The starting design is a 68-residue minibinder that lays its second helix across its target, a DUF1203 domain-containing protein from Pseudomonadota. Structures and outcomes here all come from computational prediction, and none is measured.

Target: MSFQISALEGRQFAPLFRMPKDELAGHLATRCTATTKPGFPCRVSLVDAEVGDQLVLLNYMHQGIASPYRASHAIYIRQGVEQARPAVNEVPELFRFRILSSRAFDADGIMVTADLCDGKELEILLERQLGLARVAYIHIHYAKFGCYAARADRV

Starting design: GVRVDVTSSKNLHRRLMRQLRENPDETVFFIITNKYILNVGEVESILRSRGYKIKSEFTDKEYTVIVD

Predicted structure:
């Protein structure tokens, strides 16, 4: 089953980088600087930030559908980066050295199945989950902290 | 096309679905200004979860999520 991974569009986050600290907190966000690589995976570029890069960490509603699985998680956004556009069946390199939680949902936002995998095996897991007729889309999370990473769709 | 300002997250899922049901033959433009920036992810995730194909357009002051 062919899949495509989608990154977040970065321009929605640009105003956060101009806000004073107290206003930023009102958006459930804080500013930080990357201190390691890997360690600060951006959801827009789908590349780990470089040491010294400016980021915002914010609570982001990645699953807004009215279901028991309505959810938000903390995500890192690098300032001024281009949105990643993975090709069909392409897995971004940053996933390949992490443990991932792949969460498959139906069109009503009910979790159908979920599995953990080594990121080197993500292609196989996505193909299996998207092969299930009930599955409408997948959310990929980093298993360690549990945060939303990206979305995958059948193509 | 139908222009809809998204100014709150309250009952957002129901409100988006209502607009699409009430305008089945129209392009619907969901407009989000900078002061409601947290709504962008919620709007997109709801629409994509329901199987809509969306396009997003961005300016300095507003985000538009488009459903054809």
């Amino acid at each position: 089953m062919s899949f495509q991974i989608s990154a977040l569009e970065g321009r929605q986050f640009a105003p956060l980088f101009r806000m004073p600290k107290d206003e930023l907190a009102g958006h459930l966000a804080t500013r930080c600087t990357a201190t390691t690589k890997p360690g600060f995976p951006c959801r827009v570029s789908l590349v780990d930030a470089e040491v010294g890069d400016q980021l915002v960490l914010l609570n982001y509603m990645h699953q807004g559908i009215a279901s028991p699985y309505r959810a938000s998680h903390a995500i890192y956004i690098r300032q001024g980066v281009e949105q990643a556009r993975p090709a069909v069946n392409e897995v971004p390199e940053l996933f390949r050295f992490r443990i991932l939680s792949s969460r498959a949902f139906d069109a009503d936002g009910i979790m159908v199945t979920a599995d953990l995998c080594d990121g080197k095996e993500l292609e196989i897991l996505l193909e299996r989950q998207l092969g299930l007729a009930r599955v409408a889309y997948i959310h990929i999370h980093y298993a360690k902290f549990g945060c939303y990473a990206a979305r995958a769709d059948r193509v | 096309g139908v222009r809809v300002d998204v100014t709150s997250s309250k009952n957002l899922h129901r409100r988006l679905m209502r607009q699409l049901r009430e305008n089945p033959d129209e392009t619907v433009f969901f407009i989000i200004t900078n002061k409601y920036i947290l709504n962008v992810g919620e709007v997109e995730s709801i629409l994509r979860s329901r199987g809509y194909k969306i396009k997003s357009e961005f300016t300095d002051k507003e985000y538009t999520v488009i459903v054809d």

Along that helix, the binder's Leu38 touches target His27, Glu42 forms a salt bridge with target Arg70, Ser49 hydrogen-bonds to target Tyr137, and Arg50 pairs with target Asp108. From the first helix, binder His13 reaches target Ile65 and Ala66, while Phe58 and Tyr63 on the binder's strands rest against target Arg11. Each round changes the baseline, the best design so far.

Incorporating Leu38→Phe, Ile46→Met and Arg50→Met in round one is predicted to reduce affinity. The variant has no reliable placement on the target. Methionine cannot reproduce arginine's salt bridge to target Asp108, a plausible cost, but the side chains facing target His27 and Gly64 change too.

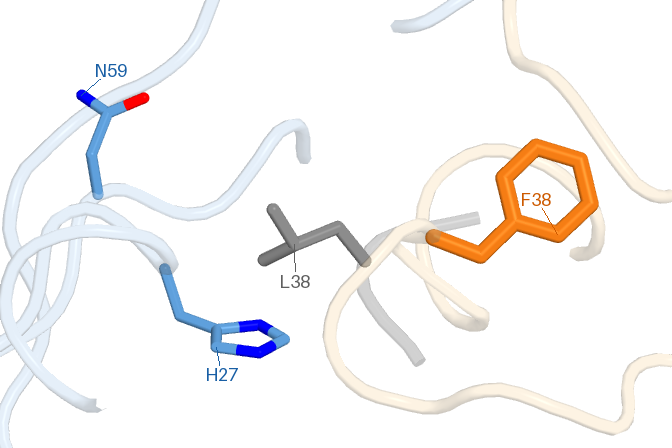
Leu38→Phe near target His27 and Asn59, overlaid on the earlier pose, with the old side chain gray, the new one orange and target residues blue. Each close-up shows one of several predicted models, with close polar atoms joined by dashes; only those that persist from model to model count as bonds in the text.

As a result of His13→Tyr, Ile37→Tyr and Ser45→Asp in round two, predicted affinity decreases. The binding position again becomes uncertain. The old histidine and serine hydrogen-bonded to the target backbone at Ala66 and Gly64, and the isoleucine touched target Gln12. Larger or charged replacements may fit these spots poorly.

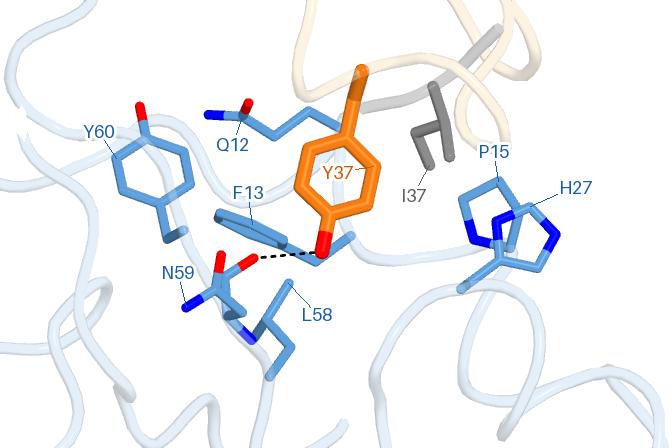
Ile37→Tyr with target Gln12, Pro15 and His27.

Applied in round three, Leu38→Thr is predicted to be highly beneficial for binding. Leucine only packed against target His27, whereas the smaller threonine also hydrogen-bonds to it. Binder Asp60 gains a backbone hydrogen bond to target Arg18, and binder Arg48 stops packing against target Arg151, so the gain may involve a wider resettling. Thr38 joins the baseline.

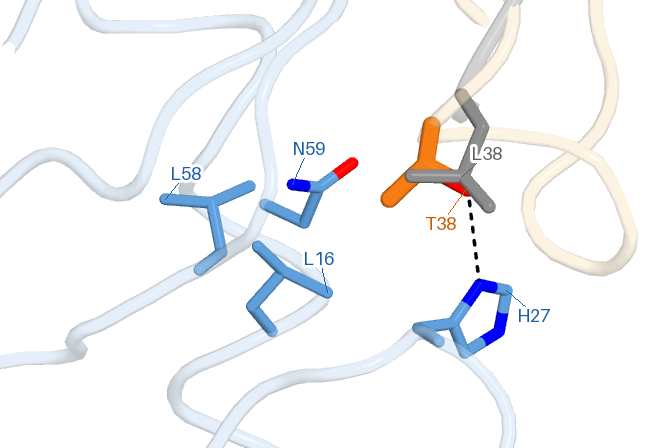
Leu38→Thr with target Leu16 and His27.

Round four's Ile37→Gln is likely very detrimental to binding relative to the new baseline. The isoleucine had been sitting against target Pro15, and with glutamine no convincing pose emerges. A flexible polar amide is probably a poor partner for proline's nonpolar ring.

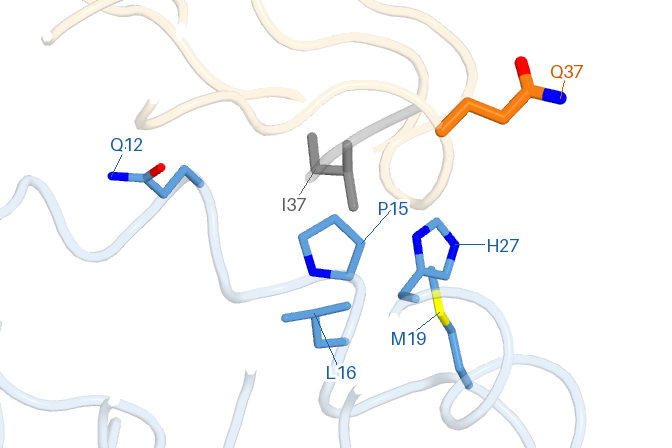
Ile37→Gln overlaid on the earlier pose, near target Gln12, Pro15 and Leu16.

With Thr38→Leu, Ile46→Lys and Phe58→Tyr in place for round five, the binder is predicted to fall far below the baseline. Its placement is unresolved. The changes remove the hydroxyl bonded to target His27, put a charge where isoleucine covered target Gly64, and enlarge the ring beside target Arg11. Their effects cannot be separated.

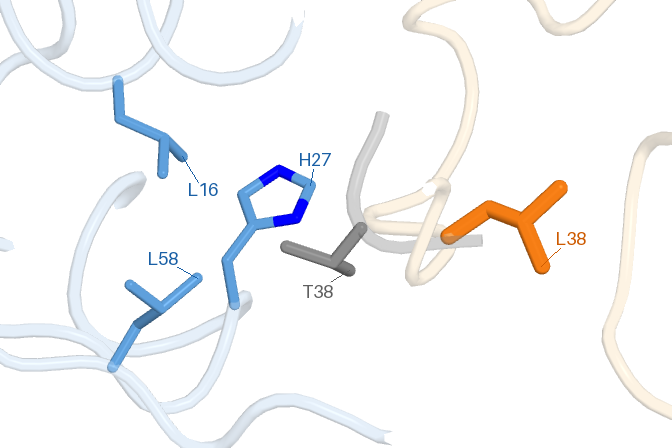
Thr38→Leu overlaid on the earlier pose, near target Leu16 and His27.

Incorporating Phe58→Ala in round six is expected to boost affinity. Alanine still touches target Arg11, and binder Ser56 now hydrogen-bonds to that arginine through both backbone and side chain. Removing the ring may let the strand settle closer. Binder Ser45 also picks up packing against target Gln63. Ala58 is carried forward.

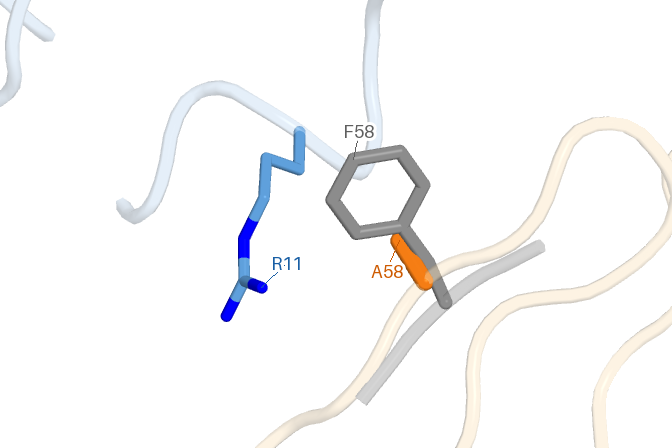
Phe58→Ala beside target Arg11.

After Thr59→Asp in round seven, predicted affinity holds. Neither side chain makes steady contact with the target, so the new charge has no evident partner. Binder Thr38's hydrogen bond to target His27, absent from the current baseline, reappears without a clear benefit. Thr59 stays.

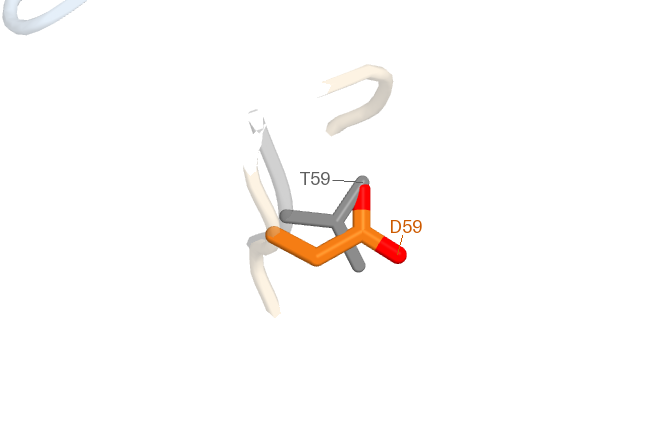
Thr59→Asp, with no target residue close enough to draw.

Round eight's Glu44→Asp, Ser49→Val and Tyr63→Leu are predicted to be very detrimental to binding. No dependable pose remains. Valine lacks the hydroxyl that bonded to target Tyr137, and leucine replaces a broad ring lying against target Glu9, Arg11 and Gln12. Either loss could matter, whereas the old glutamate only grazed target Gln12 and Tyr60.

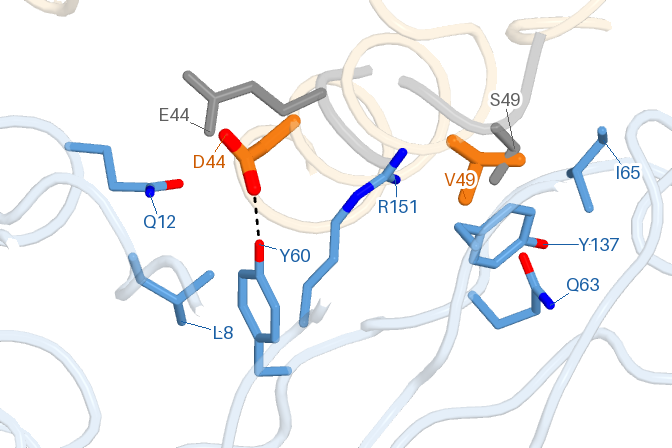
Ser49→Val and Glu44→Asp, with target residues including Gln12, Tyr60, Ile65 and Tyr137.

Thr38→Leu, alone in round nine, is likely neutral for binding. Leucine packs against target His27 and adds target Leu28, while binder Ile37 gains contact with target Leu16. Threonine's earlier advantage thus seems to depend on the rest of the binder, and with Ala58 present either residue serves. The baseline keeps Thr38.

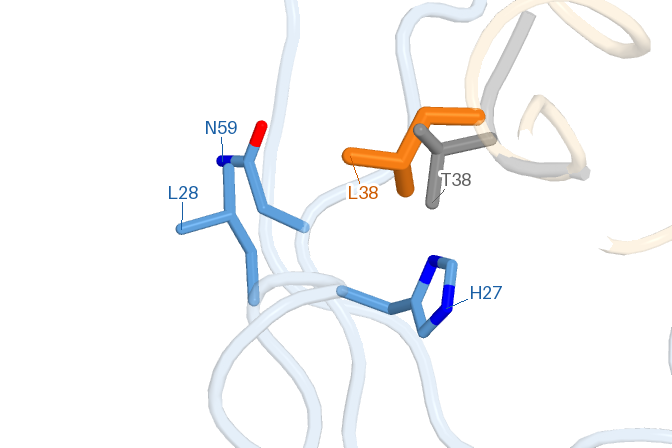
Thr38→Leu with target His27 and Leu28.

With Asp60→Glu in round ten, the binder matches the baseline in predicted binding. Both residues hydrogen-bond to target Arg18 through their backbone, which probably explains why a longer side chain makes little difference. Asp60 remains.

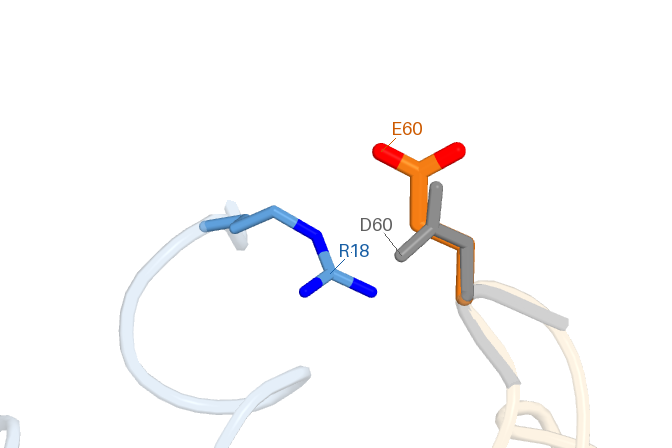
Asp60→Glu beside target Arg18.

Incorporating Glu42→Gly, Ser56→Ala and Ala58→Leu in round eleven is predicted to weaken binding. Glycine gives up the salt bridge to target Arg70 and only brushes target Met61 and Gly64. Alanine at 56 loses both hydrogen bonds to target Arg11, although Leu58 still touches it. Binder Asp60's bond to target Arg18 also goes, and the return of Thr38's bond to target His27 does not compensate.

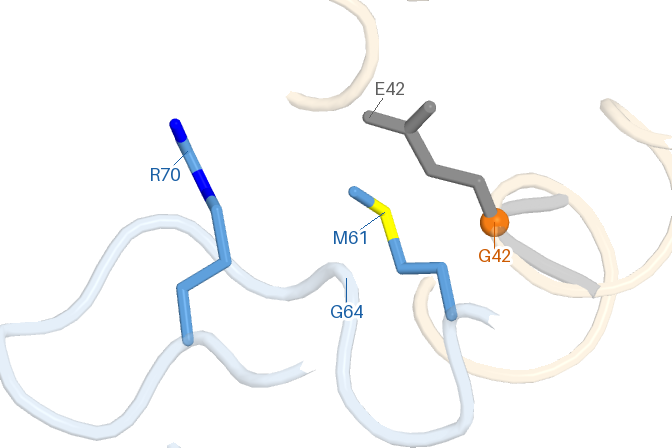
Glu42→Gly with target Met61, Gly64 and Arg70.

Following Glu57→Asp in round twelve, computed affinity is about the same. Both acids barely reach target Arg11, so shortening the side chain has little to disrupt. The change is not kept.

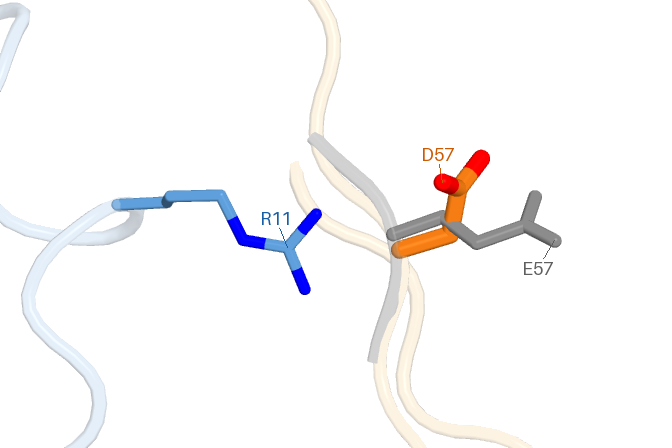
Glu57→Asp near target Arg11.

Applied in round thirteen, Glu44→Met is predicted to be severely detrimental to binding. The binder no longer has a credible pose. Glutamate only skimmed target Gln12 and Tyr60, so the contacts do not explain a drop this large. The spot may disfavor a long nonpolar side chain.

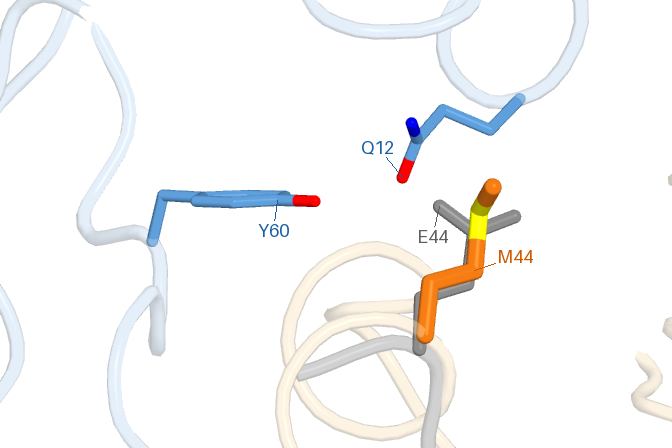
Glu44→Met overlaid on the earlier pose, near target Gln12 and Tyr60.

Round fourteen's Glu44→Gln is likely neutral for binding. The amide hydrogen-bonds to target Gln12, binder Ile37 adds contact with target Leu16, and binder Tyr63 trades packing on target Glu9 for a hydrogen bond. The baseline stands. Read alongside methionine, this suggests that polarity matters more than charge at position 44.

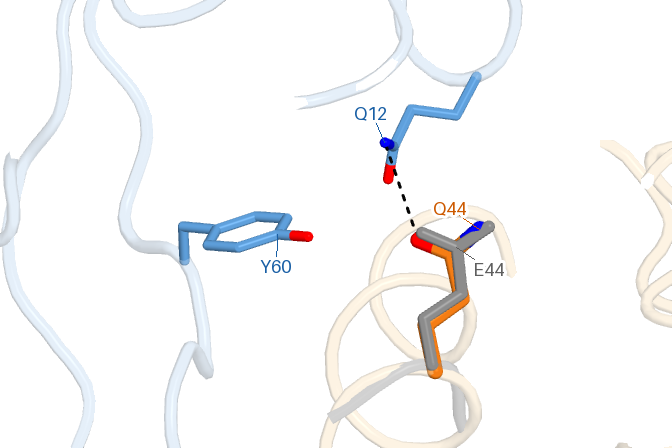
Glu44→Gln with target Gln12 and Tyr60.

With Ile32→Phe in round fifteen, the binder is expected to perform like the baseline. Neither residue at this strand position steadily touches the target. Binder Thr38 gains packing on target Leu16 and its bond to target His27, to no clear advantage, and Ile32 stays.

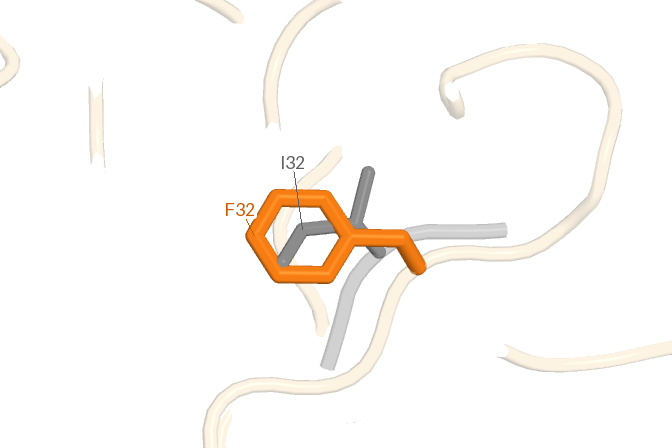
Ile32→Phe, with no target residue near enough to show.

Incorporating Asn34→Val, Ile37→Phe and Glu57→Tyr in round sixteen is predicted to cut affinity sharply. The pose becomes unreliable. The asparagine had touched target Pro15, the isoleucine lay against target Gln12 and His27, and the glutamate grazed target Arg11. A ring at 37 may crowd the site, echoing round two, though neither round tests that alone.

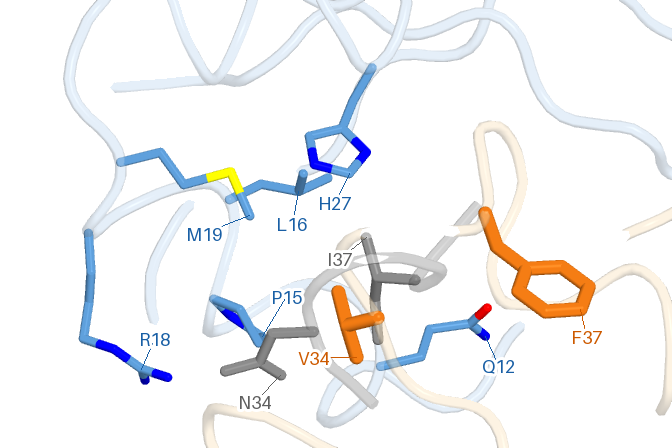
Ile37→Phe and Asn34→Val overlaid on the earlier pose, near target Gln12, Pro15 and His27.

After Leu16→Val in the binder's first helix in round seventeen, predicted affinity holds. Neither residue has a steady target contact, and the smaller hydrophobic side chain appears tolerated. The baseline is unchanged.

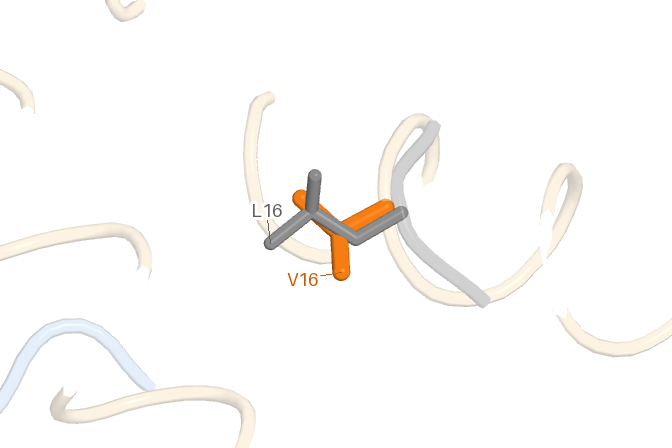
Binder Leu16→Val, with no target residue close enough to draw.

Applied in round eighteen, Glu42→Thr is predicted to be neutral for binding. Threonine keeps the packing against target Met61 but loses the salt bridge to target Arg70. That bridge therefore looks dispensable, and round eleven's decline more likely came from lost packing or the changes near target Arg11. Glu42 is retained.

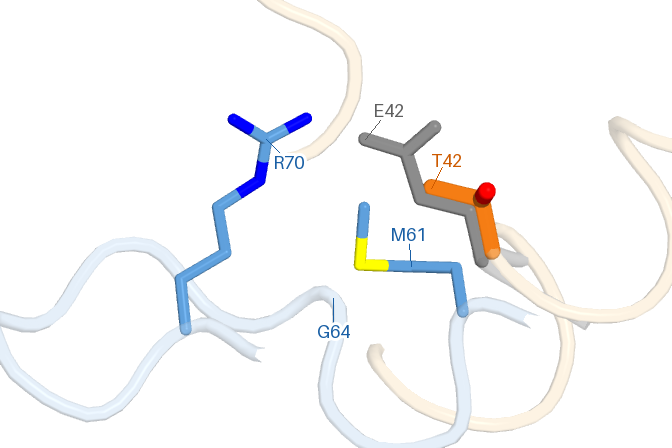
Glu42→Thr with target Met61, Gly64 and Arg70.

Round nineteen's Asn39→Leu, Glu44→Asp and Val65→Ile are likely highly beneficial for binding relative to the baseline. None of the new residues steadily touches the target, and Asp44 gives up glutamate's faint contact with target Gln12 and Tyr60. Binder Ile37 gains target Leu16, but that also happened in neutral rounds, so contacts leave the gain unexplained. Better packing within the binder is one possibility. All three changes are kept, with none individually credited.

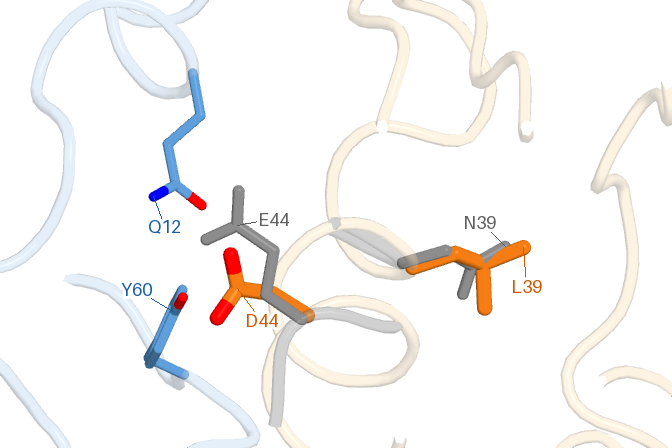
Glu44→Asp and Asn39→Leu, with target Gln12 and Tyr60.

This is the best design overall, with a confidently modelled interface and far better predicted binding than the start. It carries Leu38→Thr, Asn39→Leu, Glu44→Asp, Phe58→Ala and Val65→Ile.

Final design: GVRVDVTSSKNLHRRLMRQLRENPDETVFFIITNKYITLVGEVDSILRSRGYKIKSEATDKEYTIIVD

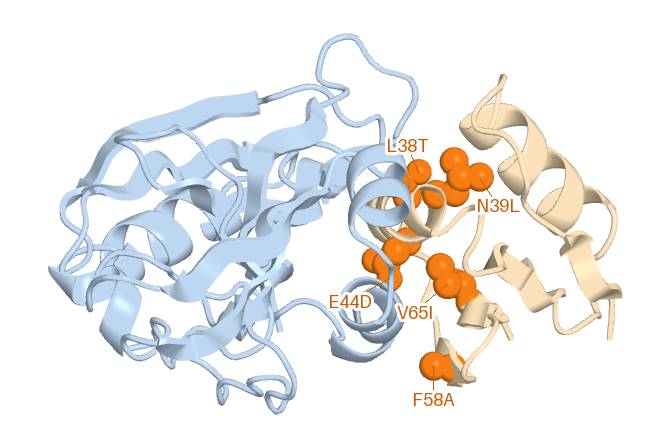
The final complex, with the target pale blue, the binder pale orange and side chains that differ from the start as orange spheres.

For this target, the predictions favor a helix with a branched, nonpolar residue at binder position 37, where isoleucine meets target Pro15, Leu16 and His27. Position 38 suits threonine against target His27, with leucine comparable once Ala58 is present. Position 42 appears to need packing against target Met61 more than a charge. Position 44 favors a polar side chain despite its slight contact. On the neighboring strand, a small residue at 58 is favored, apparently letting Ser56 hydrogen-bond to target Arg11.

The best model also keeps the binder's His13 at target Ala66, small polar Ser45 and Ser49 around target Gln63 and Tyr137, nonpolar Ile46 over target Gly64, positive Arg50 at target Asp108, and aromatic Tyr63 along target Arg11 and Gln12. These were changed only in groups, all predicted to bind worse, so preserving them is prudent although their individual worth is unknown. The predictions argue most directly against glutamine at 37 and methionine at 44, and more tentatively against aromatic rings at 37 or 58.